Biochemist: What surface does this nanobody cover on its target, a TfoX/Sxy family protein from Alphaproteobacteria?

The target sequence is: MSLQLARAQAEEIAERIAGLGPVAVTRFFSGAGLVLEGVQFAFVIAGSLYLKVDDETRPQFEAAGAAPFSYSGPKKQVVVTSYYETPASVLEEDDTLTAWAADAFGAARRTQAKKPKRARKPKAAKSS

The starting nanobody is: EVQLVESGGGLVQPGGSLRLSCAASGRIERFYAVGWYRQAPGKGRELVAGIYKGAPGPGYADSVKGRFTISRDNAKNTLYLQMNSLRPEDTAVYYCAFRRLVRIGGRVYVYDYWGQGTLVTVSS

Folding the sequences together gives this model.
């Protein structure tokens, strides 16, 4: 999946959920991140939209049968339980997608509030 | 604008059951997320169970799966939590919460409505 395709998909999502505010699209891994008010709450990788979750919102995703983001590491499959794939039923309607994105933004804000302040995030796992 | 009133809390022995109710003053099907949360003394508030637009069934916290059942009655505007096989660690104030989107002038806002809570104490 090319970075251009991932960016285009993220920009389409950002327009669909623009009611939340000015969502910015950034580079993230081999895909594109979605950022609102300086907080990343979603990303697009390999044609899938992943939304930020925490313990408050994870049951919502599991109720829909959504899986966490995962990738193959050098020794084992790595599962990232802080991001889940967006269910197809959610992607079908803009209001539902906006609601789930709002919840993801909330999860991202709560997660940021629990961390020490940092000047910038370390780069993620790919060769950067 | 929407008022939520919880009831059904009380003192119960371990292994017992309770059924919580949350009566809403408005139509609960207008909310994209409705659920139960709890807060034990000295701890943060945590999700117990929820019903979500876009999901075919309810979601549960791992600590209550198989023991608790959330349901709703849209005709009565009431959300329920059936709590079975209760344990001392289930002792908490239980809150119902309803969440909706409100569109004002092209912007979308999330509104959370909370009840005042009902105490559940599980003790022998």
């Amino acid at each position: 999946m090319s970075l251009q395709l991932a960016r285009a998909q993220a920009e389409e999502i950002a327009e669909r959920i623009a009611g939340l505010g000015p969502v910015a699209v950034t580079r993230f891994f081999s895909g594109a991140g979605l950022v609102l008010e300086g907080v990343q709450f979603a990303f697009v990788i390999a044609g899938s939209l992943y939304l930020k979750v925490d313990d408050e919102t994870r049951p919502q995703f599991e109720a829909a049968g959504a899986a966490p983001f995962s990738y193959s590491g050098p020794k084992k499959q790595v599962v990232v339980t802080s991001y889940y794939e967006t269910p197809a039923s959610v992607l079908e309607e803009d209001d539902t997608l906006t609601a789930w994105a709002a919840d993801a933004f909330g999860a991202a804000r709560r997660t940021q509030a629990k961390k020490p302040k940092r000047a910038r995030k370390p780069k993620a796992a790919k060769s950067s | 604008e929407v008022q939520l009133v919880e009831s059904g809390g009380g003192l119960v022995q371990p292994g017992g059951s309770l059924r919580l109710s949350c009566a809403a003053s408005g139509r609960i099907e207008r909310f994209y997320a409705v659920g139960w949360y709890r807060q034990a003394p000295g701890k943060g508030r945590e999700l117990v169970a929820g019903i979500y637009k876009g999901a075919p069934g309810p979601g549960y916290a791992d600590s209550v799966k198989g023991r608790f059942t959330i349901s709703r009655d849209n005709a009565k505007n009431t959300l329920y939590l059936q709590m079975n096989s209760l344990r001392p660690e289930d002792t908490a104030v239980y809150y119902c919460a309803f969440r909706r989107l409100v569109r004002i002038g092209g912007r979308v806002y999330v509104y959370d409505y909370w009840g005042q809570g009902t105490l559940v104490t599980v003790s022998s």

Structural biologist: It covers a largely helical surface, where the target's small Ala63, Ala64 and Ala99 lie among the acidic Glu56, Glu62, Asp95 and Asp103. All three binding loops, or CDRs, touch it, as does part of the framework. Numbering is sequential along each chain, with no antibody scheme. Every structure and binding outcome we discuss is computed rather than measured. Each mutant is compared with its parent, the best design so far.

Biochemist: What happens with tryptophan in place of Tyr32, in the binder's CDR1?

Structural biologist: That is a large predicted loss. Tyrosine rests against the target's Ala99 and Asp103 and hydrogen-bonds to Asp103. Tryptophan does the same, so the contacts don't explain the result, though its larger ring may fit less comfortably.

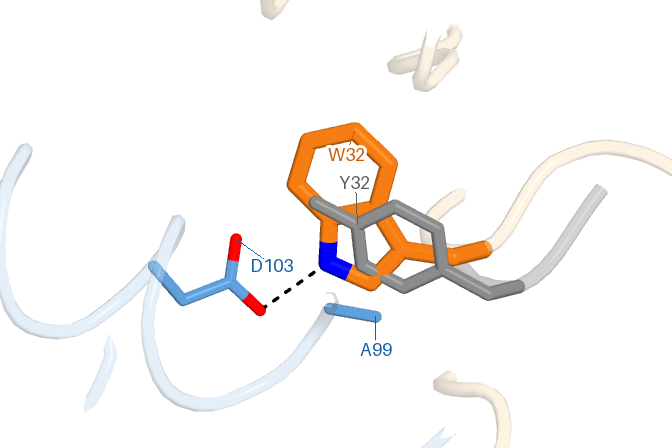
Tryptophan (orange) in place of Tyr32 (gray), with target residues Ala99 and Asp103 (blue). Only one of the repeated predictions is pictured each time, with dashes for its possible hydrogen bonds; the description keeps to bonds found in a majority of the models.

Biochemist: And valine in place of Ala55, in CDR2?

Structural biologist: It scores about level with the parent, which stays. Valine keeps alanine's contacts with the target's Ala63 and Ala64 and also reaches Trp100. Perhaps offsetting that, binder Lys53 loses its backbone hydrogen bond to Trp100, and binder Pro56 leaves Ala64.

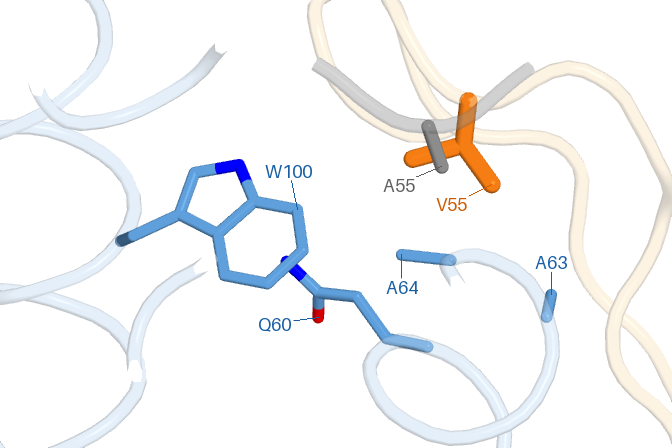
Valine in place of Ala55, with the target's Ala63, Ala64 and Trp100.

Biochemist: What about asparagine in place of Gly54, next door?

Structural biologist: This mutant is expected to be a much weaker binder. Glycine's backbone hydrogen bond to the target's Ser89 disappears, and asparagine lies against Thr96 instead. The binder's Tyr37 and Lys53 lose their hydrogen bonds to target Glu56 and Trp100, and its Pro56 comes off Ala64. The loop may need glycine's compactness or backbone freedom here.

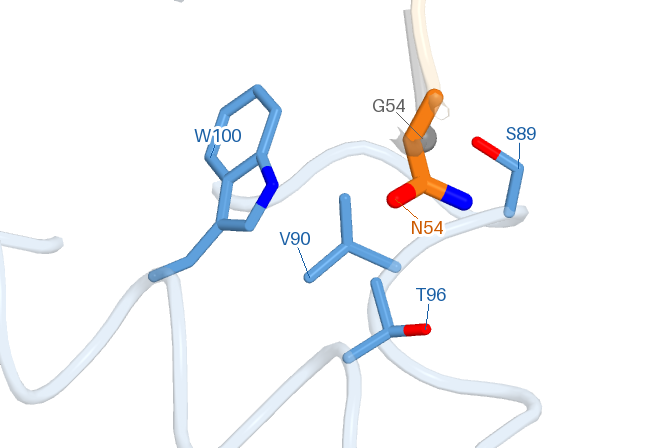
Asparagine in place of Gly54, with the target's Ser89, Thr96 and Trp100.

Biochemist: How does glutamate in place of Asp112 fare, in CDR3?

Structural biologist: It is a predicted gain, and this mutant becomes the parent. The side chain keeps its charge and grows by one carbon, but neither version touches the target steadily. Binder Tyr37 even loses its hydrogen bond to target Glu56, so the contacts leave the gain unexplained.

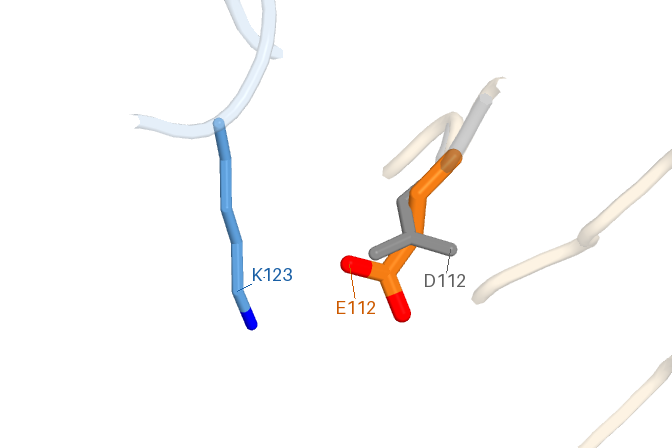
Glutamate in place of Asp112, with the target's Lys123 and the old binder overlaid on the new pose.

Biochemist: And leucine in place of Val110, in the same loop?

Structural biologist: Predicted affinity is essentially unchanged, so valine stays. Valine only grazes the target's Ala102, whereas the longer leucine settles against it, apparently to little benefit.

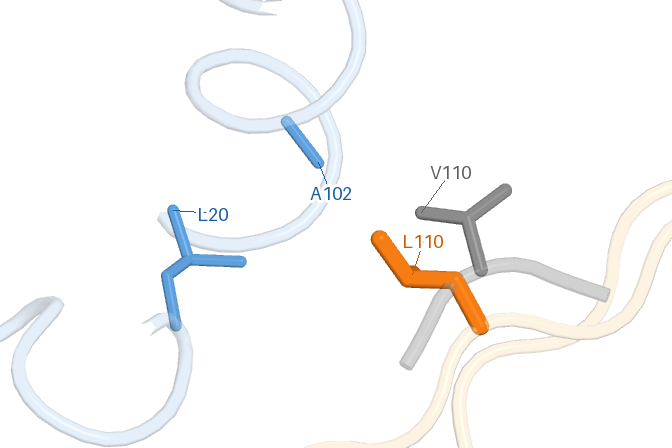
Leucine in place of Val110, with the target's Leu20 and Ala102.

Biochemist: What does isoleucine in place of Arg99 do, also in CDR3?

Structural biologist: It is expected to reduce affinity sharply. In the parent, arginine forms a salt bridge with the target's Asp103, which a hydrocarbon side chain cannot do. That is a plausible cause, but the mutant cannot be placed reliably on the target, so its contacts are unknown.

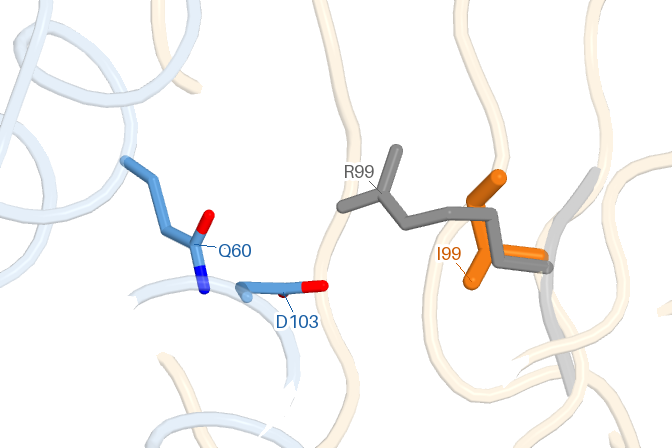
Isoleucine in place of Arg99, overlaid on the parent's pose, with the target's Gln60 and Asp103.

Biochemist: Back in CDR2, what about glycine in place of Pro58?

Structural biologist: That is expected to enhance affinity, and it joins Glu112 in the new parent. Both residues merely brush the target's Ala63, and binder Leu47 loses its contact with target Glu56, so no added contact accounts for it. Removing proline's ring may let the backbone relax.

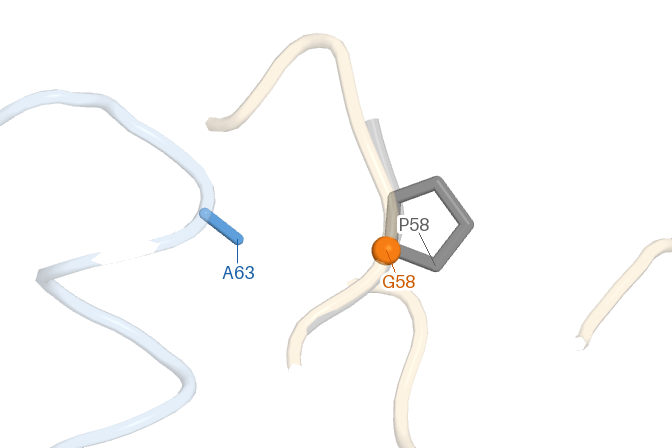
Glycine in place of Pro58, with the target's Ala63.

Biochemist: How about isoleucine in place of Gly54?

Structural biologist: It scores below the parent. Isoleucine trades the backbone hydrogen bond to the target's Ser89 for packing against Pro87, Val90 and Trp100, and the binder shifts. Its Leu47, Tyr52 and Arg99 gain contacts, while Lys53, Pro56 and Leu101 lose some. As with asparagine, new packing seems not to repay disturbing the loop's hydrogen bonds.

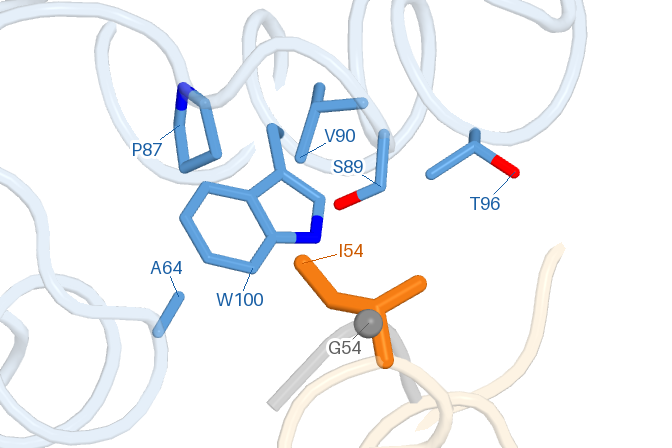
Isoleucine in place of Gly54, with the target's Pro87, Ser89, Val90 and Trp100 and the old binder overlaid on the new pose.

Biochemist: And serine in place of Gly58?

Structural biologist: The prediction is much the same, and glycine is kept. Serine also just skims the target's Ala63. Binder Gly57 gains a backbone-to-backbone hydrogen bond with Ala63, and binder Ala55 reaches Trp100, without net benefit. This suggests that the earlier gain owes more to removing proline than to glycine itself.

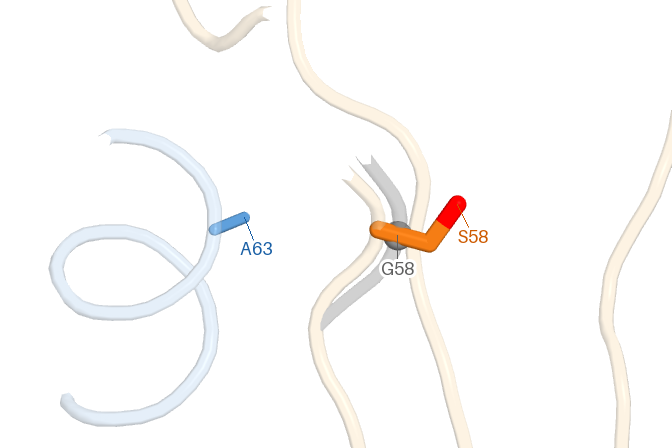
Serine in place of Gly58, with the target's Ala63.

Biochemist: What comes of leucine in place of Tyr32?

Structural biologist: A much weaker binder is expected. Leucine still meets the target's Ala99 but loses both the packing and the hydrogen bond with Asp103, and binder Arg107 leaves target Gly21. Taken with tryptophan, this suggests that the site suits tyrosine's particular size and polar tip.

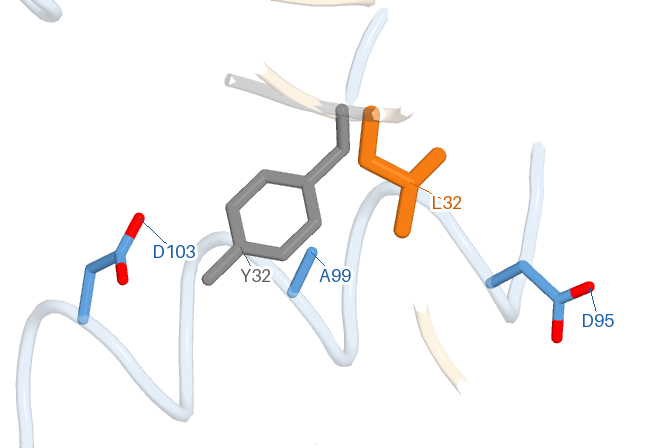
Leucine in place of Tyr32, with the target's Asp95, Ala99 and Asp103.

Biochemist: And phenylalanine in place of Lys53, in CDR2?

Structural biologist: It scores far below the parent. The backbone hydrogen bond to the target's Trp100 survives, although binder Arg107 loses touch with Gly21. That hardly explains so large a drop; the rigid ring may be difficult to accommodate.

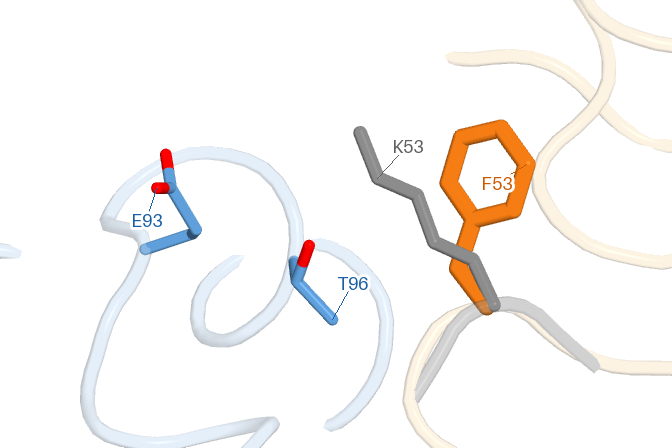
Phenylalanine in place of Lys53, with the target's Glu93 and Thr96.

Biochemist: What about lysine in place of Arg99?

Structural biologist: It is expected to bind about equally well, so the parent stands. Lysine preserves the salt bridge to the target's Asp103, suggesting that positive charge matters more here than arginine's exact shape.

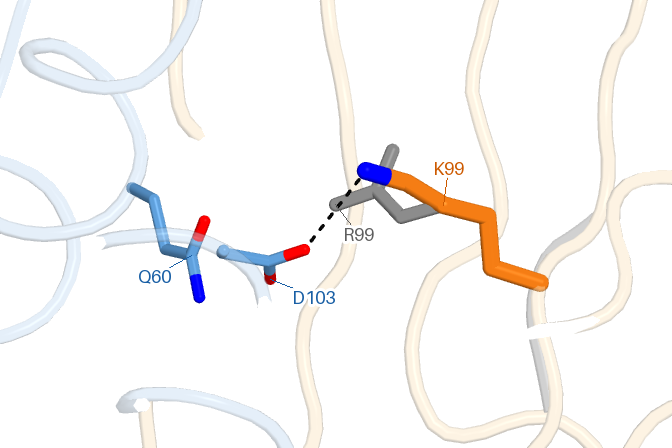
Lysine in place of Arg99, with the target's Gln60 and Asp103.

Biochemist: How does aspartate in place of Gly59 do, in CDR2?

Structural biologist: The predicted loss is large. Glycine lightly touches the target's Pro59 and Ala63, while the mutant has no trustworthy placement from which to read contacts. There may be little room for a side chain, and an acid may be unwelcome on this acidic surface.

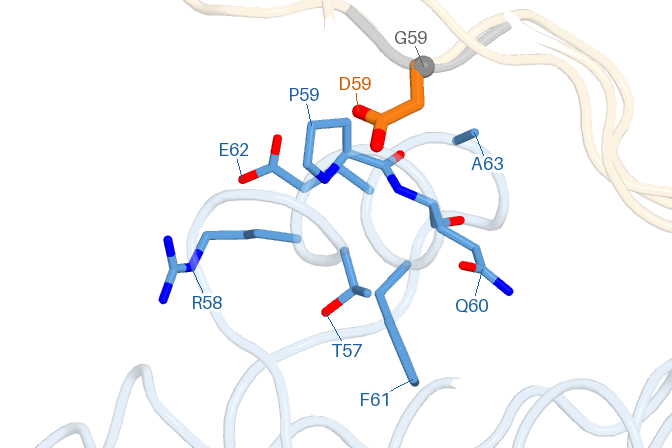
Aspartate in place of Gly59, overlaid on the parent's pose, with target residues including Pro59, Glu62 and Ala63.

Biochemist: And glutamine in place of Gly59?

Structural biologist: This too is expected to reduce affinity greatly. Glutamine presses against the target's Pro59, Gln60 and Ala63, while binder Ala55 leaves Ala63 and Ala64 for Trp100. A close pairing of like charges, binder Asp62 and target Glu62, disappears without rescuing the mutant. Since glutamine is neutral, bulk is the likelier problem shared by both changes.

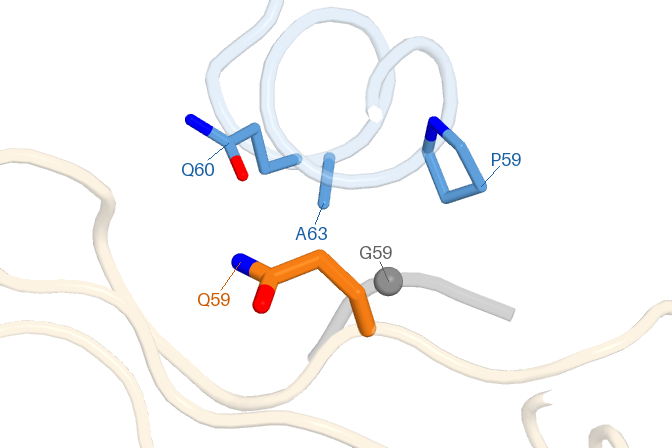
Glutamine in place of Gly59, with the target's Pro59, Gln60 and Ala63.

Biochemist: What happens with valine in place of Lys53?

Structural biologist: It scores on a par with the parent and isn't carried forward. Valine keeps the backbone hydrogen bond to the target's Trp100 and adds contact with Thr96. Lysine's charge therefore looks dispensable, which points to size or shape as phenylalanine's problem.

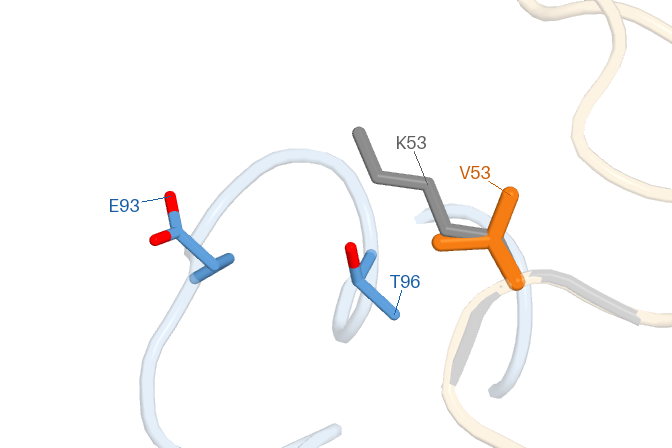
Valine in place of Lys53, with the target's Glu93 and Thr96.

Biochemist: And glycine in place of Arg99?

Structural biologist: That mutant is expected to be a far weaker binder. The salt bridge to the target's Asp103 is gone, and glycine makes no lasting contact. Alongside isoleucine and lysine, it supports a need for positive charge here.

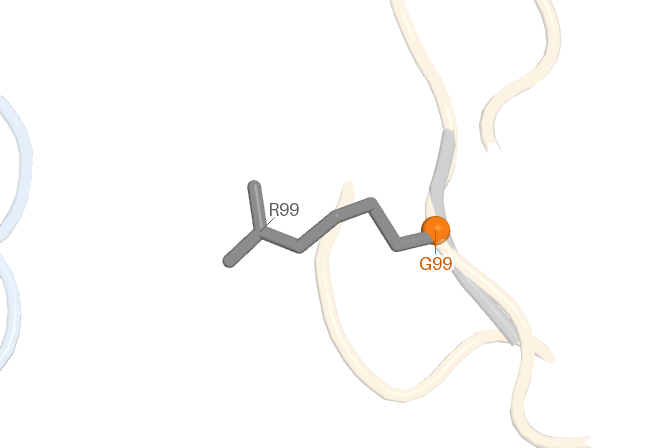
Glycine in place of Arg99, with the old binder overlaid on the new pose and no target residue near enough to draw.

Biochemist: What does proline in place of Ala55 do?

Structural biologist: It brings a steep predicted loss. Proline keeps contact with the target's Ala64 but swaps Ala63 for Trp100. Binder Gly54 loses its hydrogen bond to Ser89, and the binder's Pro56 and Val108 come away from Ala64 and Thr98. Proline's constrained backbone may distort the turn.

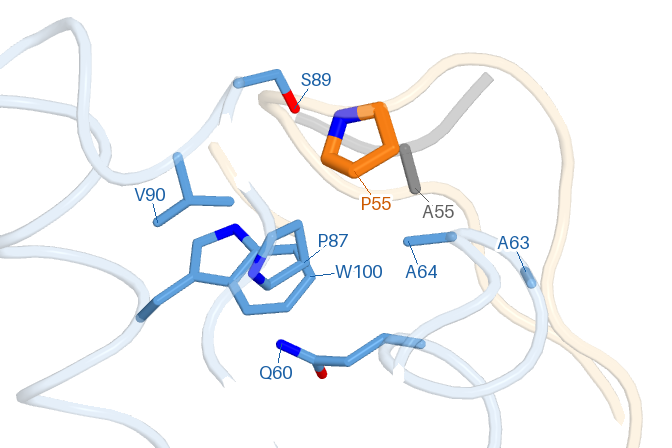
Proline in place of Ala55, with target residues including Ala63, Ala64, Ser89 and Trp100.

Biochemist: And isoleucine in place of Ala55?

Structural biologist: It scores below the parent. Like valine, it keeps the target's Ala63 and Ala64 and adds Trp100, at the cost of binder Lys53's hydrogen bond and Pro56's packing. Like proline, it also breaks the bond from binder Gly54 to target Ser89, which may be why valine alone of the three is tolerated.

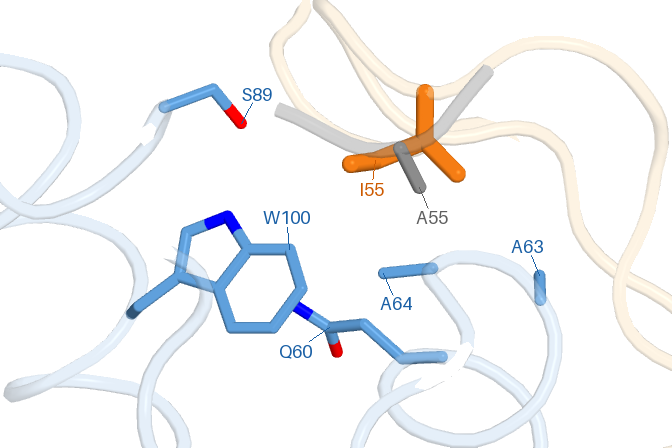
Isoleucine in place of Ala55, with the target's Ala63, Ala64, Ser89 and Trp100.

Biochemist: Which design comes out best overall?

Structural biologist: The one with glutamate in place of Asp112 and glycine in place of Pro58. It is expected to be a much stronger binder than the starting nanobody, and its interface is confidently predicted, although neither new residue makes substantial contact with the target.

Its sequence is: EVQLVESGGGLVQPGGSLRLSCAASGRIERFYAVGWYRQAPGKGRELVAGIYKGAPGGGYADSVKGRFTISRDNAKNTLYLQMNSLRPEDTAVYYCAFRRLVRIGGRVYVYEYWGQGTLVTVSS

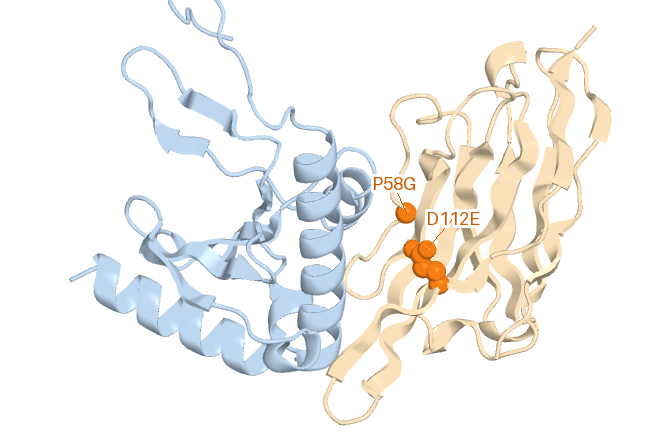
The final complex, with the target pale blue, the binder pale orange and the changed residues, Gly58 and Glu112, as orange spheres.

Biochemist: So what does this target want from a binder?

Structural biologist: The predictions favor two partners for the target's Asp103: tyrosine at binder position 32, and arginine or lysine at 99. They also favor a compact CDR2 that keeps its backbone hydrogen bonds to the target's Ser89 and Trp100. That means glycine at 54 and 59, alanine or valine at 55, lysine or valine at 53, and glycine or serine at 58. Glutamate is preferred to aspartate at 112, for unclear reasons.

The modelled interface also includes salt bridges from binder Lys65 and Arg103 to target Glu62 and Asp95, and packing by binder Leu101 and Val108 around target Thr98, though no mutant tests these positions.

The predictions argue against losing the positive charge at binder position 99, leucine or tryptophan at 32, phenylalanine at 53, proline at 55 or 58, isoleucine at 55, and added side chains at 54 or 59. On this surface, extra packing seems to be worth less than preserving the loop's fit and its polar contacts.